# A minibinder on the strands of a DUF4265 protein

The surface covered by this binder was a patch of beta strands and adjoining loops on a DUF4265 domain-containing protein from Catellatospora. It mixed aromatic and aliphatic side chains with charged ones, and the 70-residue helical minibinder met it with helix 2, helix 3 and the loop between them.

Target sequence: MFELDEDPNRIALAYREEDGQVFREIVAARRLPGGLIELLSSPGLVMGCAEGDVIILEGMGFQVVRRGPNLCVQAYADPQFTDEVIDRFTAAFAGIGGRVDAPEHRQFVVVTVAADAGTGAVEAIMEELAAGVPGLEWQFGNAAH

Starting binder: MTDEEVIAAGLKLEAALDNKEPLEKVKALHKEAMKEFSKKNVIMDGNPELQGVLVRLFYKYKRFMKAQAQ

Modelled complex:
Amino acid sequence: MFELDEDPNRIALAYREEDGQVFREIVAARRLPGGLIELLSSPGLVMGCAEGDVIILEGMGFQVVRRGPNLCVQAYADPQFTDEVIDRFTAAFAGIGGRVDAPEHRQFVVVTVAADAGTGAVEAIMEELAAGVPGLEWQFGNAAH
Amino acid sequence: MTDEEVIAAGLKLEAALDNKEPLEKVKALHKEAMKEFSKKNVIMDGNPELQGVLVRLFYKYKRFMKAQAQ
């Protein structure tokens, strides 16, 4: 049990391992009985999950034991997202109920949207946004591939 | 290393990535920088500059390595 990670509202999830080093992202979460963890936010770097999923920790990773109702989009910009671009994301996704989150460093943005909106609607919005944001790279965080 | 020193090591790697320097130099800089960033990873929650540099390095190194494989 980690002293730094004993906050009941956060967990650290590994998103990368390279050269013997493990890198983790702090994600909002609720701890449940039986070692289950419900994600309260979508990660910007961790792949394979989204807000509302219930996971268990397994080795250095995790397993999704119950998929929640959301898709997430992870977007990266170079040199960073401006407040203007974040506002454009927020406006563009408002019509399909998407919520946009950005950490203070502004290197990525996460969009959480109900899966019922469909990947096509999300792709159309992201294509329009990408046309106006040089260097934007994005992917679904929890879409199957 | 201090947060400022780790950031400086990361920026040195970023410059090498942006300038498309030779693969072996980039790999050496990457290994050294990631070693130092990994020591800060759990406690980076409160330092957005460290967090931002690490995210940029992750994406830029991934792009660089993909280009090398082609």
């Amino acid at each position: 049990m980690f002293e730094l990670d004993e906050d009941p509202n956060r967990i650290a999830l590994a998103y990368r391992e390279e050269d013997g080093q493990v890198f983790r992202e702090i994600v909002a979460a609720r701890r449940l009985p039986g070692g289950l963890i419900e994600l309260l936010s979508s990660p910007g770097l961790v792949m394979g999950c989204a807000e509302g999923d219930v996971i268990i920790l397994e080795g250095m990773g995790f397993q999704v034991v119950r998929r929640g109702p959301n898709l997430c989009v992870q977007a990266y910009a170079d040199p960073q997202f401006t407040d203007e671009v974040i506002d454009r994301f927020t406006a563009a996704f408002a019509g399909i109920g998407g919520r946009v989150d950005a950490p203070e460093h502004r290197q990525f943005v996460v969009v959480t949207v109900a899966a019922d909106a469909g990947t096509g609607a999300v792709e159309a919005i992201m294509e329009e946004l990408a046309a106006g944001v040089p260097g934007l790279e994005w992917q679904f965080g929890n879409a199957a591939h | 290393m201090t947060d400022e020193e780790v950031i400086a090591a990361g920026l040195k790697l970023e410059a090498a990535l942006d300038n498309k320097e030779p693969l072996e130099k980039v790999k050496a800089l990457h290994k050294e920088a990631m070693k130092e960033f990994s020591k800060k990873n759990v406690i980076m929650d409160g330092n957005p500059e460290l967090q931002g540099v690490l995210v940029r390095l992750f994406y830029k190194y991934k792009r660089f390595m993909k280009a090398q494989a082609q």

All structures here were computed, and each reported effect rests on a model's assessment of the predicted interface, with nothing measured. At each step a script made one or more replacements in the binder, and the result was compared with the baseline, the best design up to that point.

## The contact faces of helices 2 and 3

Step 1 concerned p.Phe37Met + p.Leu54Phe + p.Lys60Met, and predicted binding worsened greatly. In the baseline, binder Leu54 on helix 3 rested against target Phe23, which Phe37 on helix 2 only grazed, while binder Lys60 formed a salt bridge with target Asp78. Methionine could not keep that charge pair, and a ring at position 54 may have crowded its surroundings. The variant could not be placed reliably on the target, so these remained guesses.

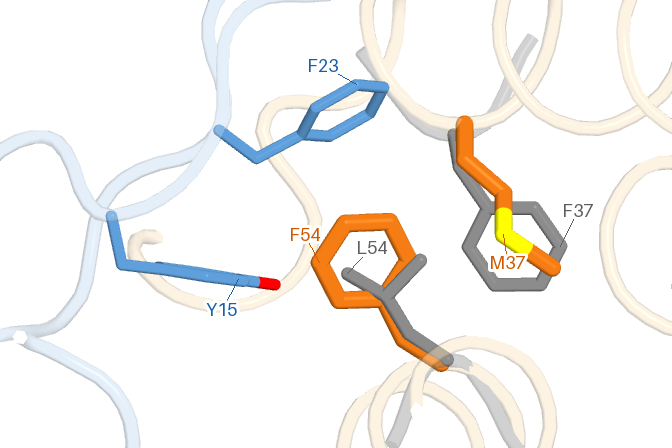
The p.Leu54Phe and p.Phe37Met replacements near target Tyr15 and Phe23, with old side chains gray, new ones orange and target residues blue. Dashes in these pictures mark polar contacts in a single prediction; the discussion ignores those that don't recur across predictions.

In step 2 the binder underwent p.Ser38Ile + p.Asn41Val + p.Arg56Ser, and its complex was predicted to form far less readily. Binder Ser38, on helix 2, had hydrogen-bonded to target Gln21 and touched Phe23. The binder's loop residue Asn41 had lain against target Phe23 and Arg24, and its Arg56, on helix 3, against target Gln107. Two polar groups and a long side chain went at once, and with no trustworthy pose their effects could not be separated.

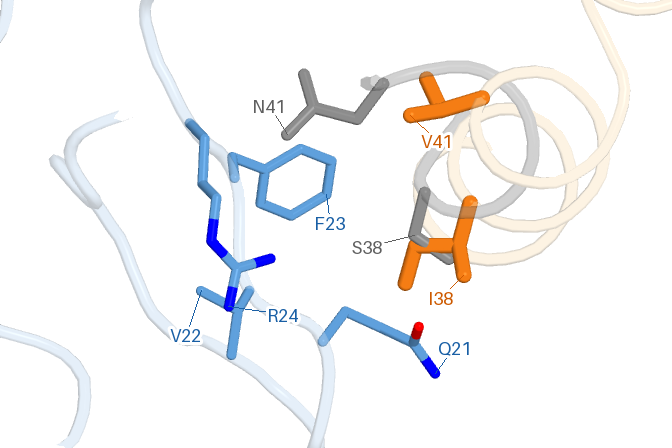
The p.Ser38Ile and p.Asn41Val replacements, laid onto the earlier pose beside target Gln21, Val22, Phe23 and Arg24.

For the binder carrying p.Gln51Asp + p.Arg56Ser + p.Arg63His, in step 3, predicted association was disfavored relative to the baseline. All three helix 3 side chains became shorter and apparently lost their reach. Binder Asp51 and Ser56 only brushed target His105 and Gln107, respectively, and His63 found nothing to replace the salt bridge to target Glu137. The pose shifted, and binder Val42 gained backbone hydrogen bonds with target Arg24 and Ile26, evidently too little to compensate.

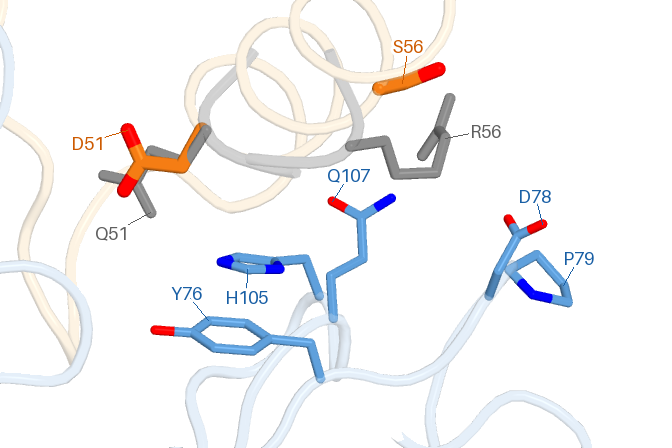
The p.Arg56Ser and p.Gln51Asp replacements with target Tyr76, Asp78, His105 and Gln107.

Introduced in step 4, p.Pro48Val + p.Gln51Lys + p.Phe58Tyr was roughly neutral for predicted binding. On helix 3, Val48 sat against target Glu104 and His105 as proline had, while Lys51 largely let go of His105. Binder Tyr58 kept the phenylalanine's contacts with target Arg16 and Leu45 and added Tyr15, but the salt bridge from binder Asp45 to target Arg10 disappeared. Gains and losses may have cancelled, and the baseline stayed.

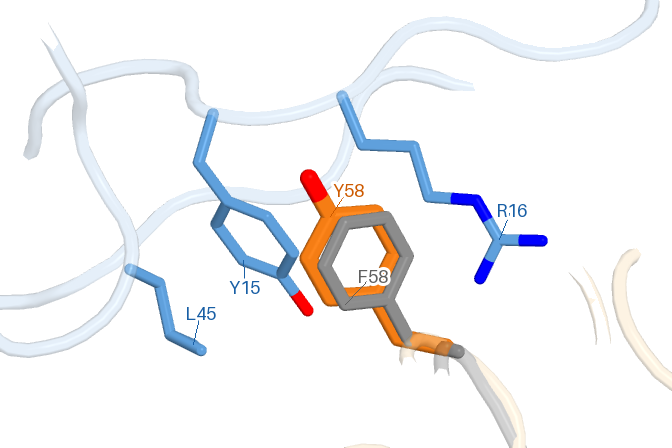
The p.Phe58Tyr replacement among target Tyr15, Arg16 and Leu45.

With p.Lys20Gly + p.His30Arg + p.Gln51Glu, in step 5, predicted binding was essentially unaffected. Binder position 20, in a loop, had no steady partner before or after. On helix 2, Arg30 traded the histidine's hydrogen bond to target Arg16 for a salt bridge with target Glu18, and binder Glu51 gained a hydrogen bond to target His105. Such polar pairs often do little more than repay the cost of shedding water, which may explain why the baseline was not displaced.

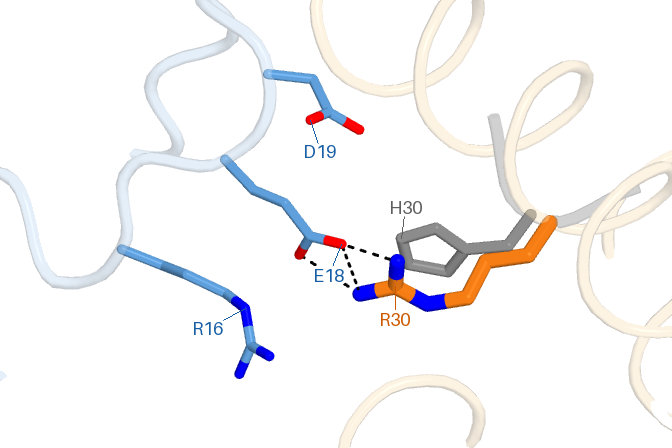
The p.His30Arg replacement beside target Arg16, Glu18 and Asp19.

Step 6 brought p.Asp45Glu + p.Arg56Ile + p.Tyr59Leu, and predicted binding fell sharply. The new side chains kept their partners: binder Glu45 paired with target Arg10, Ile56 touched target Gln107 and now Asp78, and Leu59 met target Tyr76. However, binder Val55 lost target Tyr76 and Phe108, and binder Glu14 came close to the like-charged target Asp78. Removing a positive charge near that aspartate may have hurt, although no single replacement could be blamed.

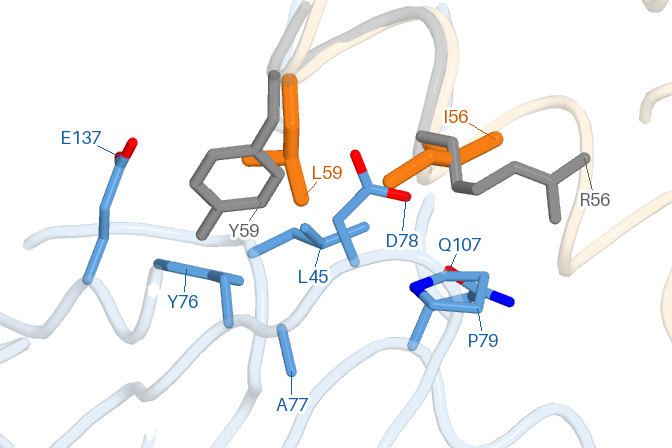
The p.Arg56Ile and p.Tyr59Leu replacements with target Leu45, Tyr76, Asp78, Gln107 and Glu137.

## The connecting loop and the middle of helix 3

When the binder underwent p.Asn41Asp + p.Val42Tyr + p.Leu54Arg in step 7, the complex was predicted to form more readily, and this became the baseline. In the binder's loop, Val42 had touched only target Leu4. Tyr42 made backbone hydrogen bonds with target Arg24 and Ile26, lay against Glu25, Leu45 and Phe108, and hydrogen-bonded to His105. Binder Asp41 and Ile43 settled on target Ile26, and binder Met44 on target Pro103 and Phe108. Binder Arg54 gave up the leucine's contact with target Phe23 and scarcely reached Tyr15. The loop's pairing with the target strand seemed the likeliest source of the gain, though three residues had changed together.

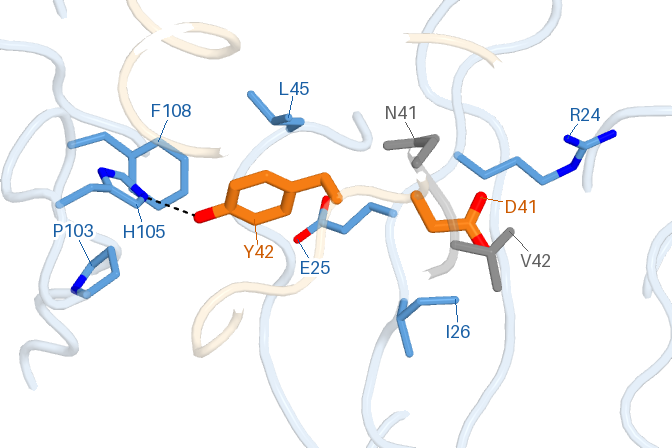
The p.Val42Tyr and p.Asn41Asp replacements with target Arg24, Glu25, Ile26, Leu45, His105 and Phe108, the old binder laid onto the new pose.

For the binder carrying p.Tyr59Met alone, in step 8, predicted association was strongly disfavored. Binder Tyr59 had rested on target Tyr76 and hydrogen-bonded to target Gln139. Methionine kept the first contact but had no hydroxyl for the second, and binder Val55 slipped off target Tyr76. In this particular baseline, the tyrosine seemed to help seat helix 3.

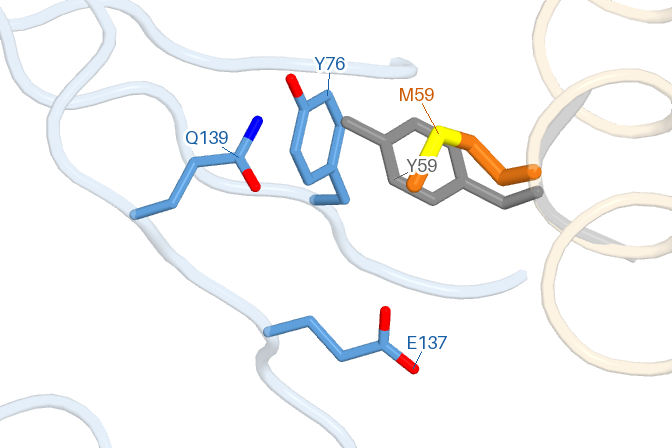
The p.Tyr59Met replacement near target Tyr76, Glu137 and Gln139.

Introduced in step 9, p.Phe58Leu was a predicted improvement and was carried forward. Leucine touched the same target residues as phenylalanine: Tyr15, Arg16 and Leu45. Nearby, binder Arg54 gained a hydrogen bond to target Tyr15, and binder Tyr59 came against target Glu137. The smaller hydrophobic side chain may have let helix 3 settle more comfortably.

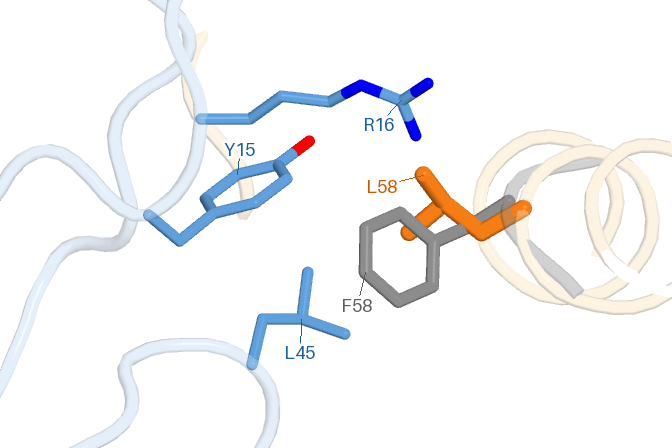
The p.Phe58Leu replacement among target Tyr15, Arg16 and Leu45.

With p.Ser38Val + p.Tyr42Trp + p.Arg54Gln, in step 10, predicted binding suffered badly. Binder Val38 still touched target Gln21 and Phe23 but lacked the serine's hydrogen bond, whereas Gln54 preserved the bond to target Tyr15. Binder Trp42 lost all the tyrosine's contacts and merely skimmed target Phe2, and binder Asp41 and Met44 lost their packing too. The indole was perhaps too large for the tyrosine's place, though it was not tested alone.

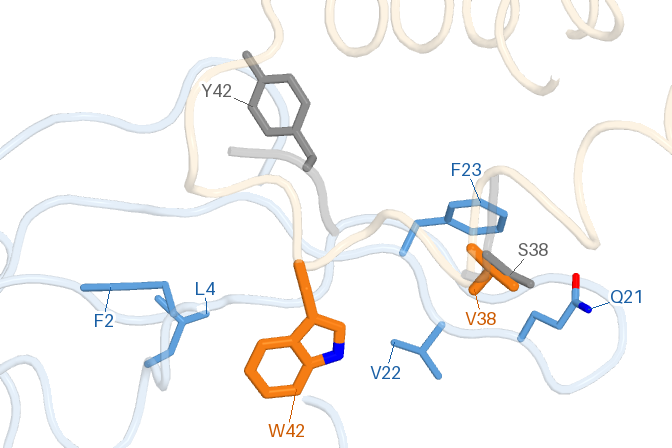
The p.Tyr42Trp and p.Ser38Val replacements with target Phe2, Leu4, Gln21 and Phe23, the old binder laid onto the new pose.

## Helix 1 and the loop along the target strand

Step 11 concerned p.Leu11Lys, and predicted binding held about level. Neither residue at this helix 1 position made steady contact with the target, which probably explained the indifference. Binder Asp41 picked up a contact with target Arg24, but the baseline was retained.

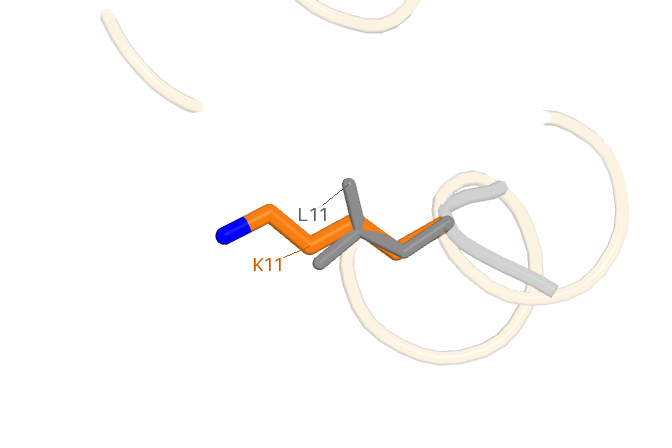
The p.Leu11Lys replacement, with no target residue close enough to be drawn.

When the binder underwent p.Tyr42Val in step 12, the complex was predicted to form less readily. This reversal isolated the tyrosine's contribution. Valine touched only target Ile26, without the backbone hydrogen bonds or the bond to target His105. Binder Asp41 and Ile43 came off target Ile26, and binder Met44 off target Pro103. Valine had made those backbone bonds in the shifted pose of step 3, so the tyrosine's advantage probably lay in anchoring the loop with its ring and hydroxyl.

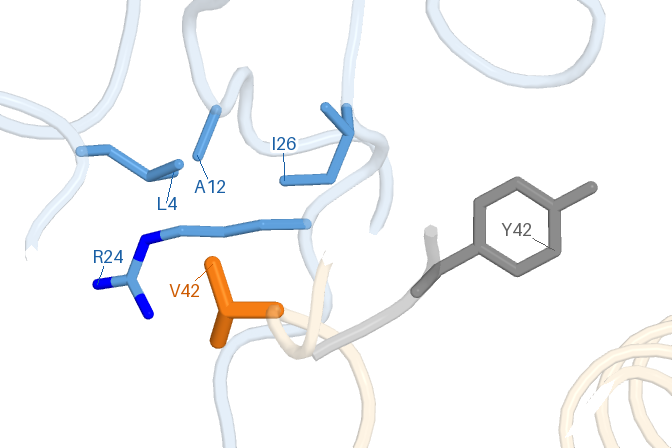
The p.Tyr42Val replacement with target Leu4, Ala12, Arg24 and Ile26, the old binder laid onto the new pose.

For the binder carrying p.Asp41Asn + p.Met44Gly + p.Arg54Leu, in step 13, predicted association was weaker than for the baseline. Binder Asn41 lost target Ile26, and Gly44 had no side chain to lay on target Pro103 and Phe108. Binder Leu54 exchanged the hydrogen bond to target Tyr15 for contact with target Phe23. Binder Tyr42, though still present, lost both backbone hydrogen bonds, suggesting that it needed support from its neighbors.

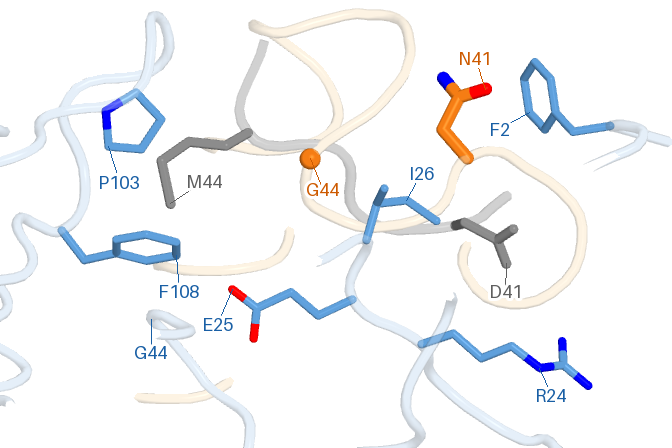
The p.Met44Gly and p.Asp41Asn replacements near target Arg24, Ile26, Pro103 and Phe108.

## Helix 3 and its flanking residues

Introduced in step 14, p.Lys35Met + p.Leu58Gln + p.Lys60Ala was a large setback for predicted binding. Binder Lys35, on helix 2, and Lys60 had been only marginally in touch with target Gln21 and Tyr76, respectively. Binder Leu58 had been well seated on target Tyr15, Arg16 and Leu45, so a polar amide there was a plausible culprit. No dependable pose emerged to confirm it.

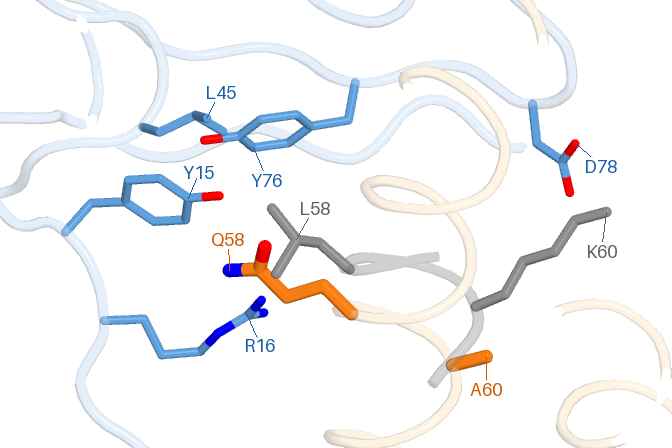
The p.Leu58Gln and p.Lys60Ala replacements with target Tyr15, Arg16, Leu45, Tyr76 and Asp78.

With p.Arg56His, in step 15, predicted binding suffered severely, and the model could not settle on a pose. The binder's arginine had simply lain against target Gln107, a contact too modest to explain the size of the effect. Its length, or its charge near target Asp78, may have mattered, which would fit the poor predictions for the variants containing serine or isoleucine there.

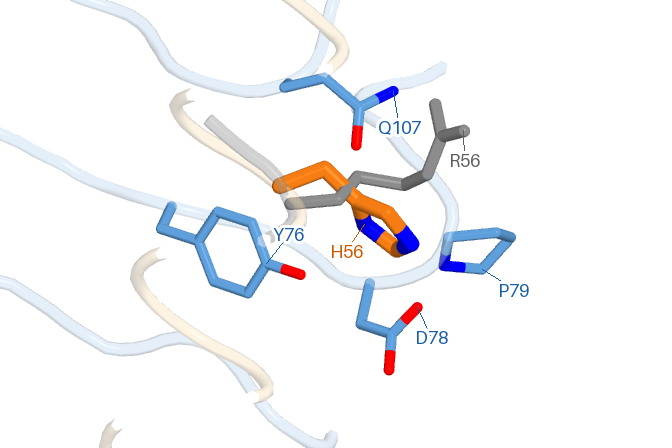
The p.Arg56His replacement, laid onto the earlier pose near target Tyr76, Asp78 and Gln107.

Step 16 brought p.Ile43Ser + p.Arg54Leu + p.Tyr59Met, and predicted binding improved, making this the baseline. Binder Ser43 kept the contact with target Ile26, and binder Met44 extended to target Val110. Binder Leu54 lost the hydrogen bond to target Tyr15, and Met59 retained target Tyr76 but not Glu137. Also gone were binder Val55's contact with target Tyr76, Leu58's with target Leu45, and Lys62's salt bridge to target Glu137. The contacts did not explain the gain. Methionine at binder position 59 had been costly in step 8, so its effect apparently depended on the surrounding residues, which now included Leu58.

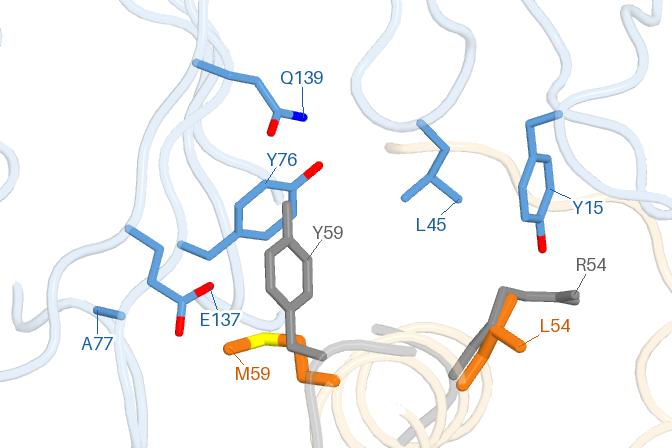
The p.Tyr59Met and p.Arg54Leu replacements with target Tyr15, Leu45, Tyr76, Glu137 and Gln139.

## The interface as a whole

The design from step 16 was the best overall, with a confidently modelled interface and far better predicted binding than the start. It carried p.Asn41Asp + p.Val42Tyr + p.Ile43Ser + p.Phe58Leu + p.Tyr59Met, position 54 having returned to leucine.

Final binder: MTDEEVIAAGLKLEAALDNKEPLEKVKALHKEAMKEFSKKDYSMDGNPELQGVLVRLLMKYKRFMKAQAQ

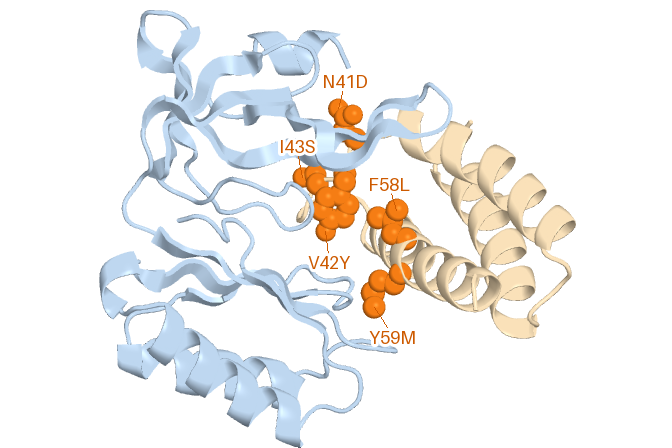
The whole final complex, with the target pale blue, the binder pale orange and side chains that differ from the start as orange spheres.

The predictions favored a binder loop paired with the target's backbone at Arg24 and Ile26. Tyrosine at binder position 42 anchored it, reaching target Leu45, His105 and Phe108, with Asp41 and Ser43 against target Ile26 and the hydrophobic Met44 over target Pro103, Phe108 and Val110. On helix 3, they favored leucine over phenylalanine at 58, beside target Arg16, and the long, positive arginine at 56, against target Gln107.

The best model also kept binder Met34 on target Phe23, Ser38 hydrogen-bonded to target Gln21, Pro48 on target Glu104 and His105, and Val55 on target Gln107 and Phe108, with binder Arg63 now pairing with target Asp78. None of these was tested alone. Binder position 54 accepted leucine or arginine, and position 59, against target Tyr76, took tyrosine or methionine depending on context.

The predictions argued most directly against valine at binder position 42 and histidine at 56. From combined replacements, they argued more tentatively against tryptophan at 42, glycine at 44, glutamine at 58 and the loss of the hydroxyl at 38.